Design review of a minibinder against a Bacteroidota N-acetyltransferase domain

The surface under review is a run of beta strands on the target, with adjoining loops, the edge of a helix and the C-terminal end of the chain. It mixes aromatic and aliphatic side chains with charged and polar ones. The target is an N-acetyltransferase domain-containing protein from Bacteroidota, and the sequence used may be just one domain of it.

Target sequence: MKEIPHEIRHNEKNMRFEVEEAGEVAHLEYRLYKGDMALMHTEVPSALEGKGVASALVKYAFAYAAAHHLPVMVYCPYVAAFIQRHPEYQAQVDTKNNRS

Starting binder, a helical minibinder of 63 residues: QSEAEDRAEFFVKNAPDRARALLRRAEAGEEPTPEQLRMMGVQAEYYDAIVAFARREFRRRRQ

Backbone model:
Amino acid sequence: MKEIPHEIRHNEKNMRFEVEEAGEVAHLEYRLYKGDMALMHTEVPSALEGKGVASALVKYAFAYAAAHHLPVMVYCPYVAAFIQRHPEYQAQVDTKNNRS
Amino acid sequence: QSEAEDRAEFFVKNAPDRARALLRRAEAGEEPTPEQLRMMGVQAEYYDAIVAFARREFRRRRQ
């Protein structure tokens, strides 16, 4: 089944990217650390599972990080698995705080 | 302080529940594979530093 595009809300106050559908909210939580965007946790309610929501949140976060020149640190298990499936994102991952 | 120690401190302070879970598993004698660590959001080269920092951090709070 084709995944339907999701509208991503950037909740800057709570440091989250969010998708809200039918009263359910999924989010990807981040922190900023020494010029990096650290992706910490992905939460998808069961009602939103199987719709590509977590994947959309991760893609949006990497696009945001690239647009803002933020190397990504990966602490979220979902994101770690996502990169294994989509290795092109590995180039944005900061493995040794090598920003200059 | 090494980069591993900096990243361990960051992880423990920003993901304390996961850090506690890692510490409990280490205290139970579990040795996770690099793949298991990656699935937990832990880079293998920082695992030892994370456990060491968590042991100090959570022991101090419990005592």

None of these binders has been made or assayed, so every structure and outcome here is computed. Each trial edits the incumbent, meaning the best design so far, and is compared with it. The first incumbent is the starting binder, which the model cannot place on the target with confidence.

Trial 1. The edits are D to R at position 6 and N to S at position 14, both in the binder's first helix, and together they are predicted to impair binding. One reverses a charge and the other shortens a polar side chain. The pose is uncertain both before and after, so no contact accounts for the decline. Both edits are dropped.

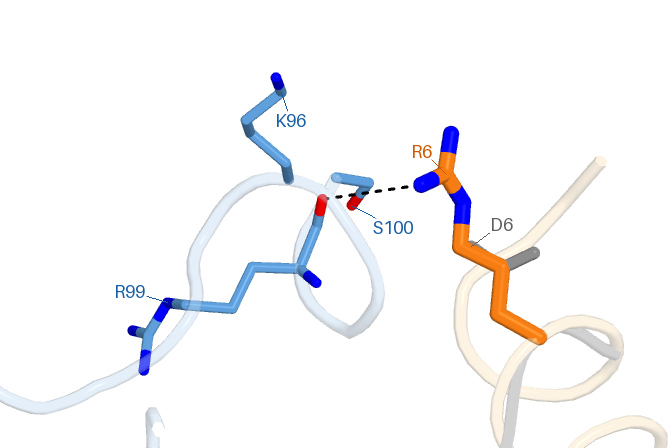
D to R at position 6 with target K96, R99 and S100, the old binder laid onto the new pose; in the close-ups the old side chain is gray, the new one orange and the target's residues blue. The close-ups each come from a single predicted structure, whose polar contacts are dashed; some don't hold up in repeat predictions, and the text doesn't count them.

Trial 2. With E to W at position 3 and R to W at position 7, the binder is less likely to bind, by the model. Two charged residues of the first helix give way to large indole rings, but the added hydrophobic surface yields no reliable pose. The effects of the two edits cannot be separated, and the starting binder stays.

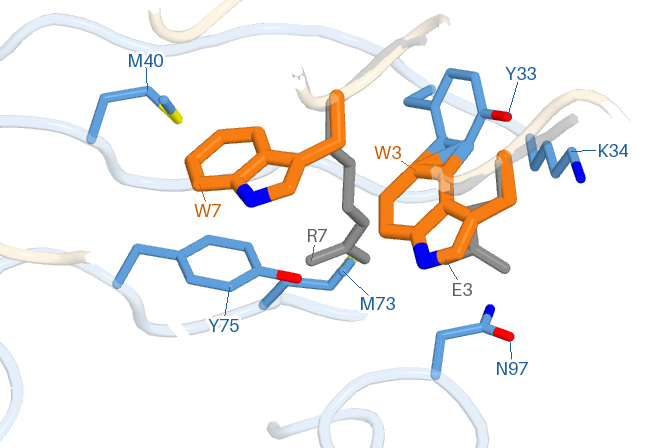
E to W at position 3 and R to W at position 7 with target Y33, K34, M73 and Y75, the old binder laid onto the new pose.

Trial 3. F to Y at position 10, paired with M to W at position 40, is disfavored by the calculation. The first adds a hydroxyl to a ring in the first helix, and the second puts a bulky aromatic in the third helix. The binder's placement remains unresolved, leaving no structural explanation, and neither edit is kept.

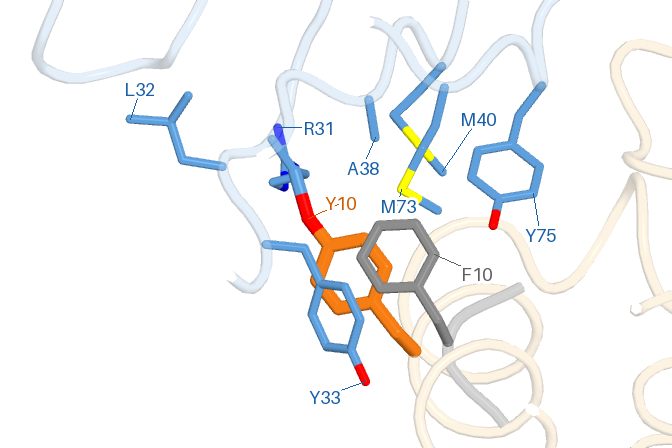
F to Y at position 10, with target R31, Y33, A38, M40 and Y75.

Trial 4. R to N at position 38 leaves predicted affinity about the same. The edit replaces a long, positive side chain in the third helix with a short, neutral amide. As neither version has a dependable pose, this says little about what the position could contribute. The arginine stays.

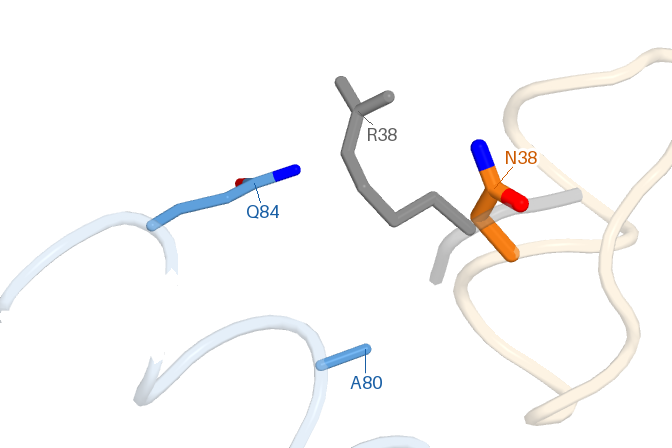
R to N at position 38, with target A80 and Q84.

Trial 5. After F to W at position 11, the binder is about as likely to bind as before, by the model. Enlarging this ring in the first helix does not settle the binder on the target, and the incumbent keeps its phenylalanine.

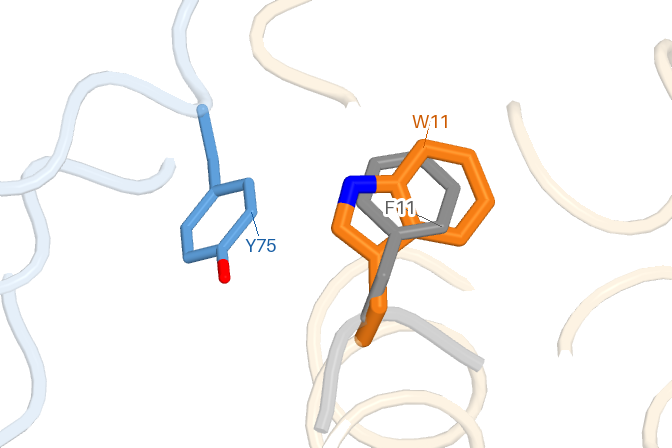
F to W at position 11, with target Y75.

Trial 6. E to S at position 3 makes no appreciable difference to predicted binding. It removes a negative charge near the start of the first helix, and the model is still unsure where the binder sits. The edit is not carried forward.

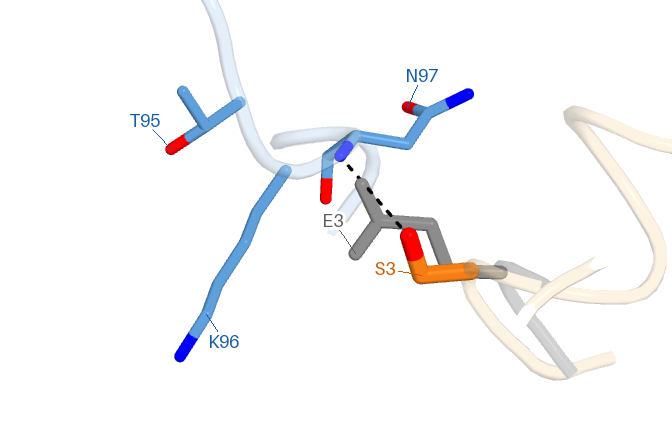
E to S at position 3, with target T95, K96 and N97.

Trial 7. Y to E at position 46, in the fourth helix, is predicted to improve binding greatly. With the tyrosine there is no trustworthy pose, whereas the glutamate version settles on the target, with E46 hydrogen bonding to target Y75 and packing against it. A carboxylate is a good acceptor for a tyrosine hydroxyl, and this pairing may help fix the binder's orientation, though it may not explain the whole gain. This design becomes the incumbent.

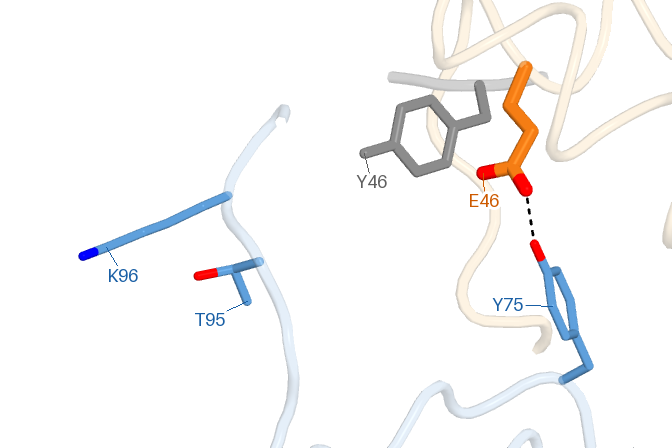
Y to E at position 46, with target Y75, T95 and K96.

Trial 8. The edits are R to F at position 7 and R to Y at position 18, and predicted affinity is far lower. In the incumbent, R7 of the first helix lies against target Y33 and M73 and makes a backbone hydrogen bond with Y33. R18, in the second helix, hydrogen bonds to the backbone of target M40 and Y75. With aromatics at both positions, the model can no longer place the binder reliably. Rings probably cannot reproduce arginine's flexible reach and hydrogen bond donors, but either edit could be responsible. Both arginines stay.

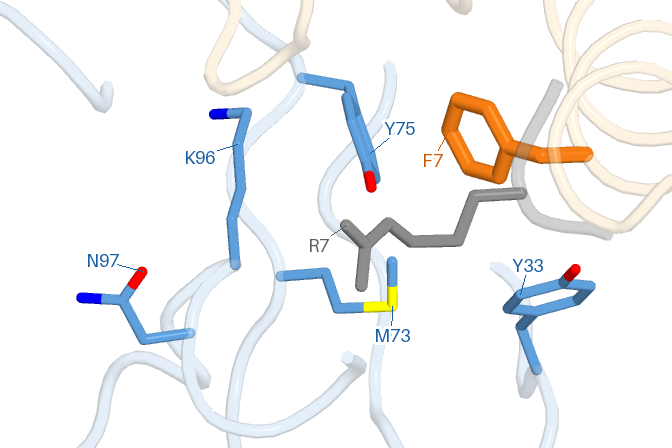
R to F at position 7, with target Y33, M73 and Y75.

Trial 9. D to E at position 6 is favored by the calculation. Both acids form a salt bridge with target K34, so the local contact is of the same kind. The difference appears elsewhere, as binder Q43, in the loop before the fourth helix, gains a hydrogen bond to the backbone of target V74 and packs against Y75. The extra methylene may let the first helix keep its salt bridge while the binder seats itself more closely. E6 joins E46 in the incumbent.

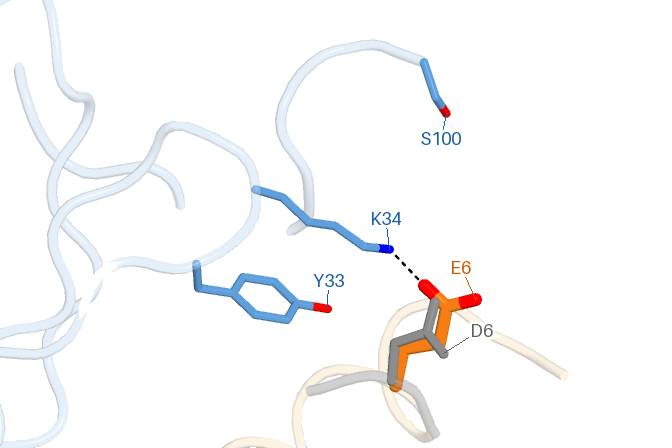
D to E at position 6, with target Y33, K34 and S100.

Trial 10. Q to K at position 43 leaves predicted binding essentially unchanged. Like glutamine, lysine hydrogen bonds to the backbone of target V74 and rests against Y75, and it adds packing and a hydrogen bond with target N98. Meanwhile binder R7 loses the incumbent's salt bridges to target D36 and D94. The gains and losses plausibly cancel, which shows why an edit has to be read across the whole interface. Q43 is retained.

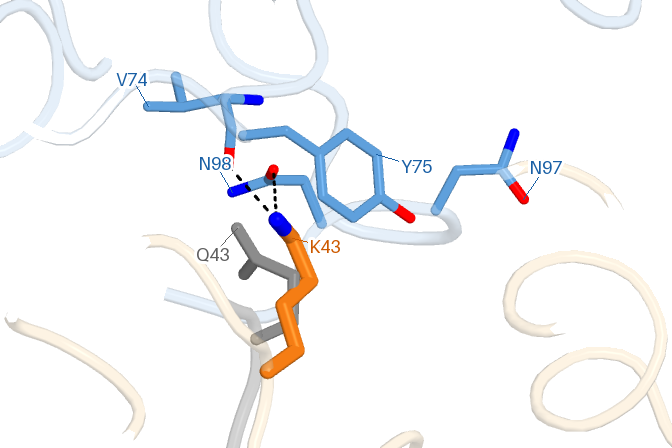
Q to K at position 43, with target V74, Y75, N97 and N98.

Trial 11. With A to L at position 15 and Q to Y at position 43, the binder is far more likely to bind, by the model. A15, in the loop after the first helix, only grazes target M40, while leucine packs against it. Y43 preserves the hydrogen bond to the target's V74 backbone and lies against V74 as well as Y75. Binder R18 also gains packing on target P77, and binder N14 loses its contact with target R31. Both larger side chains appear to cover more nonpolar surface, but their shares of the gain cannot be told apart here. Both enter the incumbent.

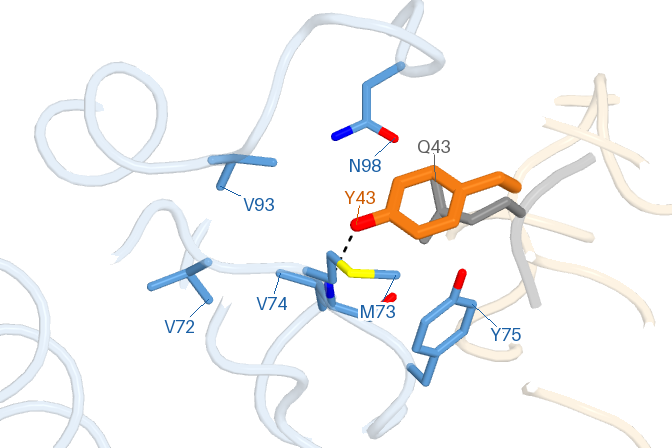
Q to Y at position 43, with target M73, V74, Y75 and N98.

Trial 12. Y to S at position 43 is strongly disfavored by the calculation. Serine keeps a hydroxyl but has no lasting contact with the target, so the V74 hydrogen bond and the ring's packing disappear. Binder R18 also stops packing on target P77, and binder E46 on target Y75. New contacts, from binder M39 to target A80 and binder V42 to target Y75, do not compensate. Serine is probably too short to span the gap, and Y43 stays.

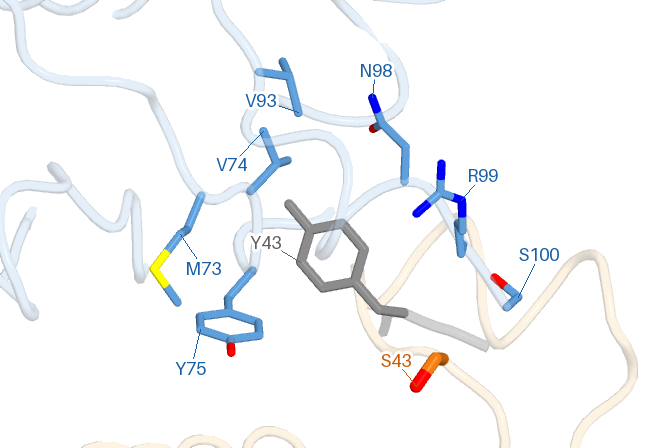
Y to S at position 43, with target V74, Y75 and N98.

Trial 13. L to A at position 15 and E to I at position 45 together are predicted to impair binding. Alanine again scarcely reaches target M40. In the fourth helix, isoleucine packs on target N97, where glutamate only brushes N97, N98 and R99. Binder F10 shifts from target M40 to M73, binder R18 leaves P77, and binder N14 returns to R31. These last two changes reverse those of trial 11 although Y43 remains, suggesting that L15 helps set the pose. An isoleucine in polar surroundings could also carry a cost. The incumbent stands.

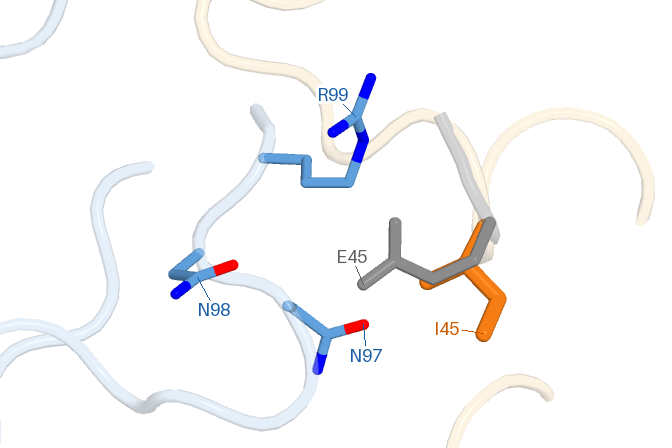
E to I at position 45, with target N97, N98 and R99.

Trial 14. Predicted affinity is much lower after E to D at position 6 and L to F at position 15. Aspartate still forms the salt bridge with target K34, and phenylalanine packs on target M40 and reaches Y75 too, so the contacts do not explain the drop. Trial 9 suggests that the shorter acid bears part of the cost, and the rigid ring may crowd the site, but this pair isolates neither effect. E6 and L15 remain.

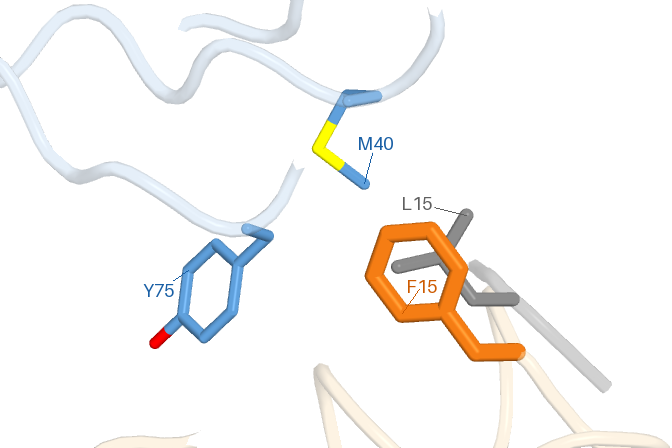
L to F at position 15, with target M40 and Y75.

Trial 15. Y to N at position 43 makes the binder far less likely to bind, by the model. Asparagine loses the tyrosine's contacts with target V74 and Y75 and only skims N97 and N98. Binder E46 loses both its hydrogen bond and its packing with Y75, and binder R18 leaves P77. New packing of binder L15 on Y75 and binder M39 on A80 does not make up for this. Glutamine, lysine and tyrosine all reach the V74 backbone while serine and asparagine do not, which points to length as a requirement. The edit is discarded.

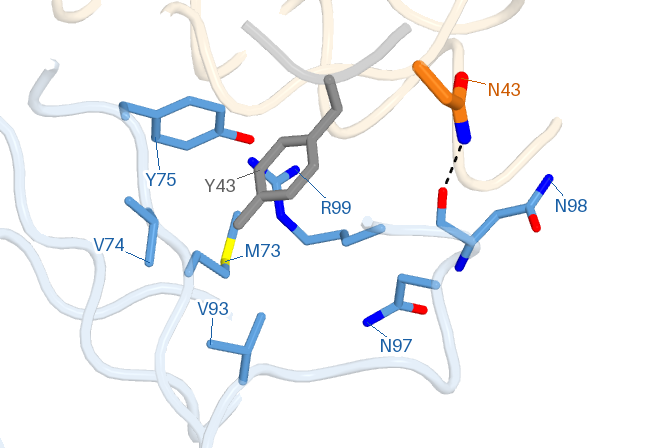
Y to N at position 43, with target V74, Y75, N97 and N98.

Trial 16. F to I at position 10 is predicted to impair binding severely. In the incumbent, F10 reaches from the first helix to pack against target R31, Y33, A38, M40 and Y75. With isoleucine, the model loses confidence in the pose altogether. Hydrophobicity alone seems insufficient, probably because a smaller, branched side chain cannot fill the space that the flat ring occupies. F10 stays.

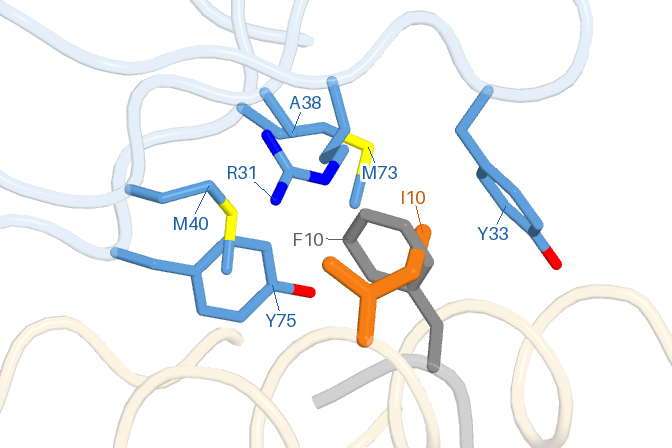
F to I at position 10, with target R31, Y33, A38, M40 and Y75.

The best design overall is the one from trial 11. It carries D to E at position 6, A to L at position 15, Q to Y at position 43 and Y to E at position 46. Its modelled interface is confident, and its predicted affinity is far higher than that of the starting binder.

Final binder: QSEAEERAEFFVKNLPDRARALLRRAEAGEEPTPEQLRMMGVYAEEYDAIVAFARREFRRRRQ

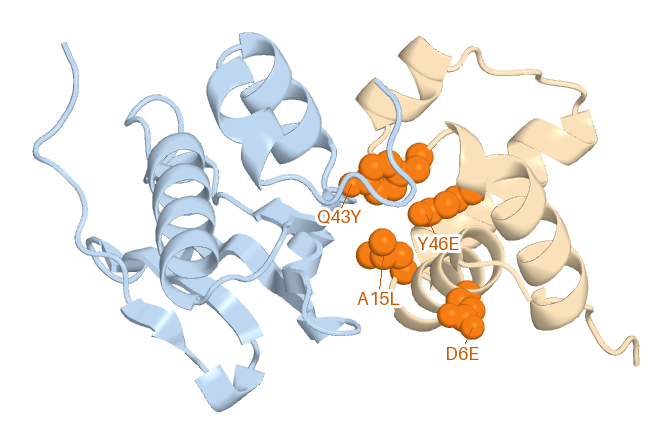
The whole final complex, with the target in pale blue, the binder in pale orange and the side chains that differ from the start as orange spheres.

The predictions favor a binder that surrounds target Y75 and covers the strands beside it. Binder F10, F11, Y43 and E46 all pack on Y75, with E46 also hydrogen bonding to it. Position 10 is best served by phenylalanine and position 46 by glutamate. Position 43 appears to need a side chain long enough to hydrogen bond to the target's V74 backbone, and the favored combination is tyrosine there with leucine at position 15, against target M40.

Around that core, the favored design places charges against their complements. Binder E3 and E6 pair with target K34, with glutamate preferred to aspartate at position 6. Binder R7 bridges to target D36 and D94 while lying on Y33 and M73, and binder R18 hydrogen bonds to the Y75 backbone and packs on P77. E3, F11 and R38, which touches target S100, were varied only before a pose emerged, so their preferences remain open. The calculations argue against short side chains at position 43, isoleucine at position 10, and replacing R7 and R18 together with aromatics. Alanine and phenylalanine at position 15 also merit caution, although each was disfavored only alongside another edit.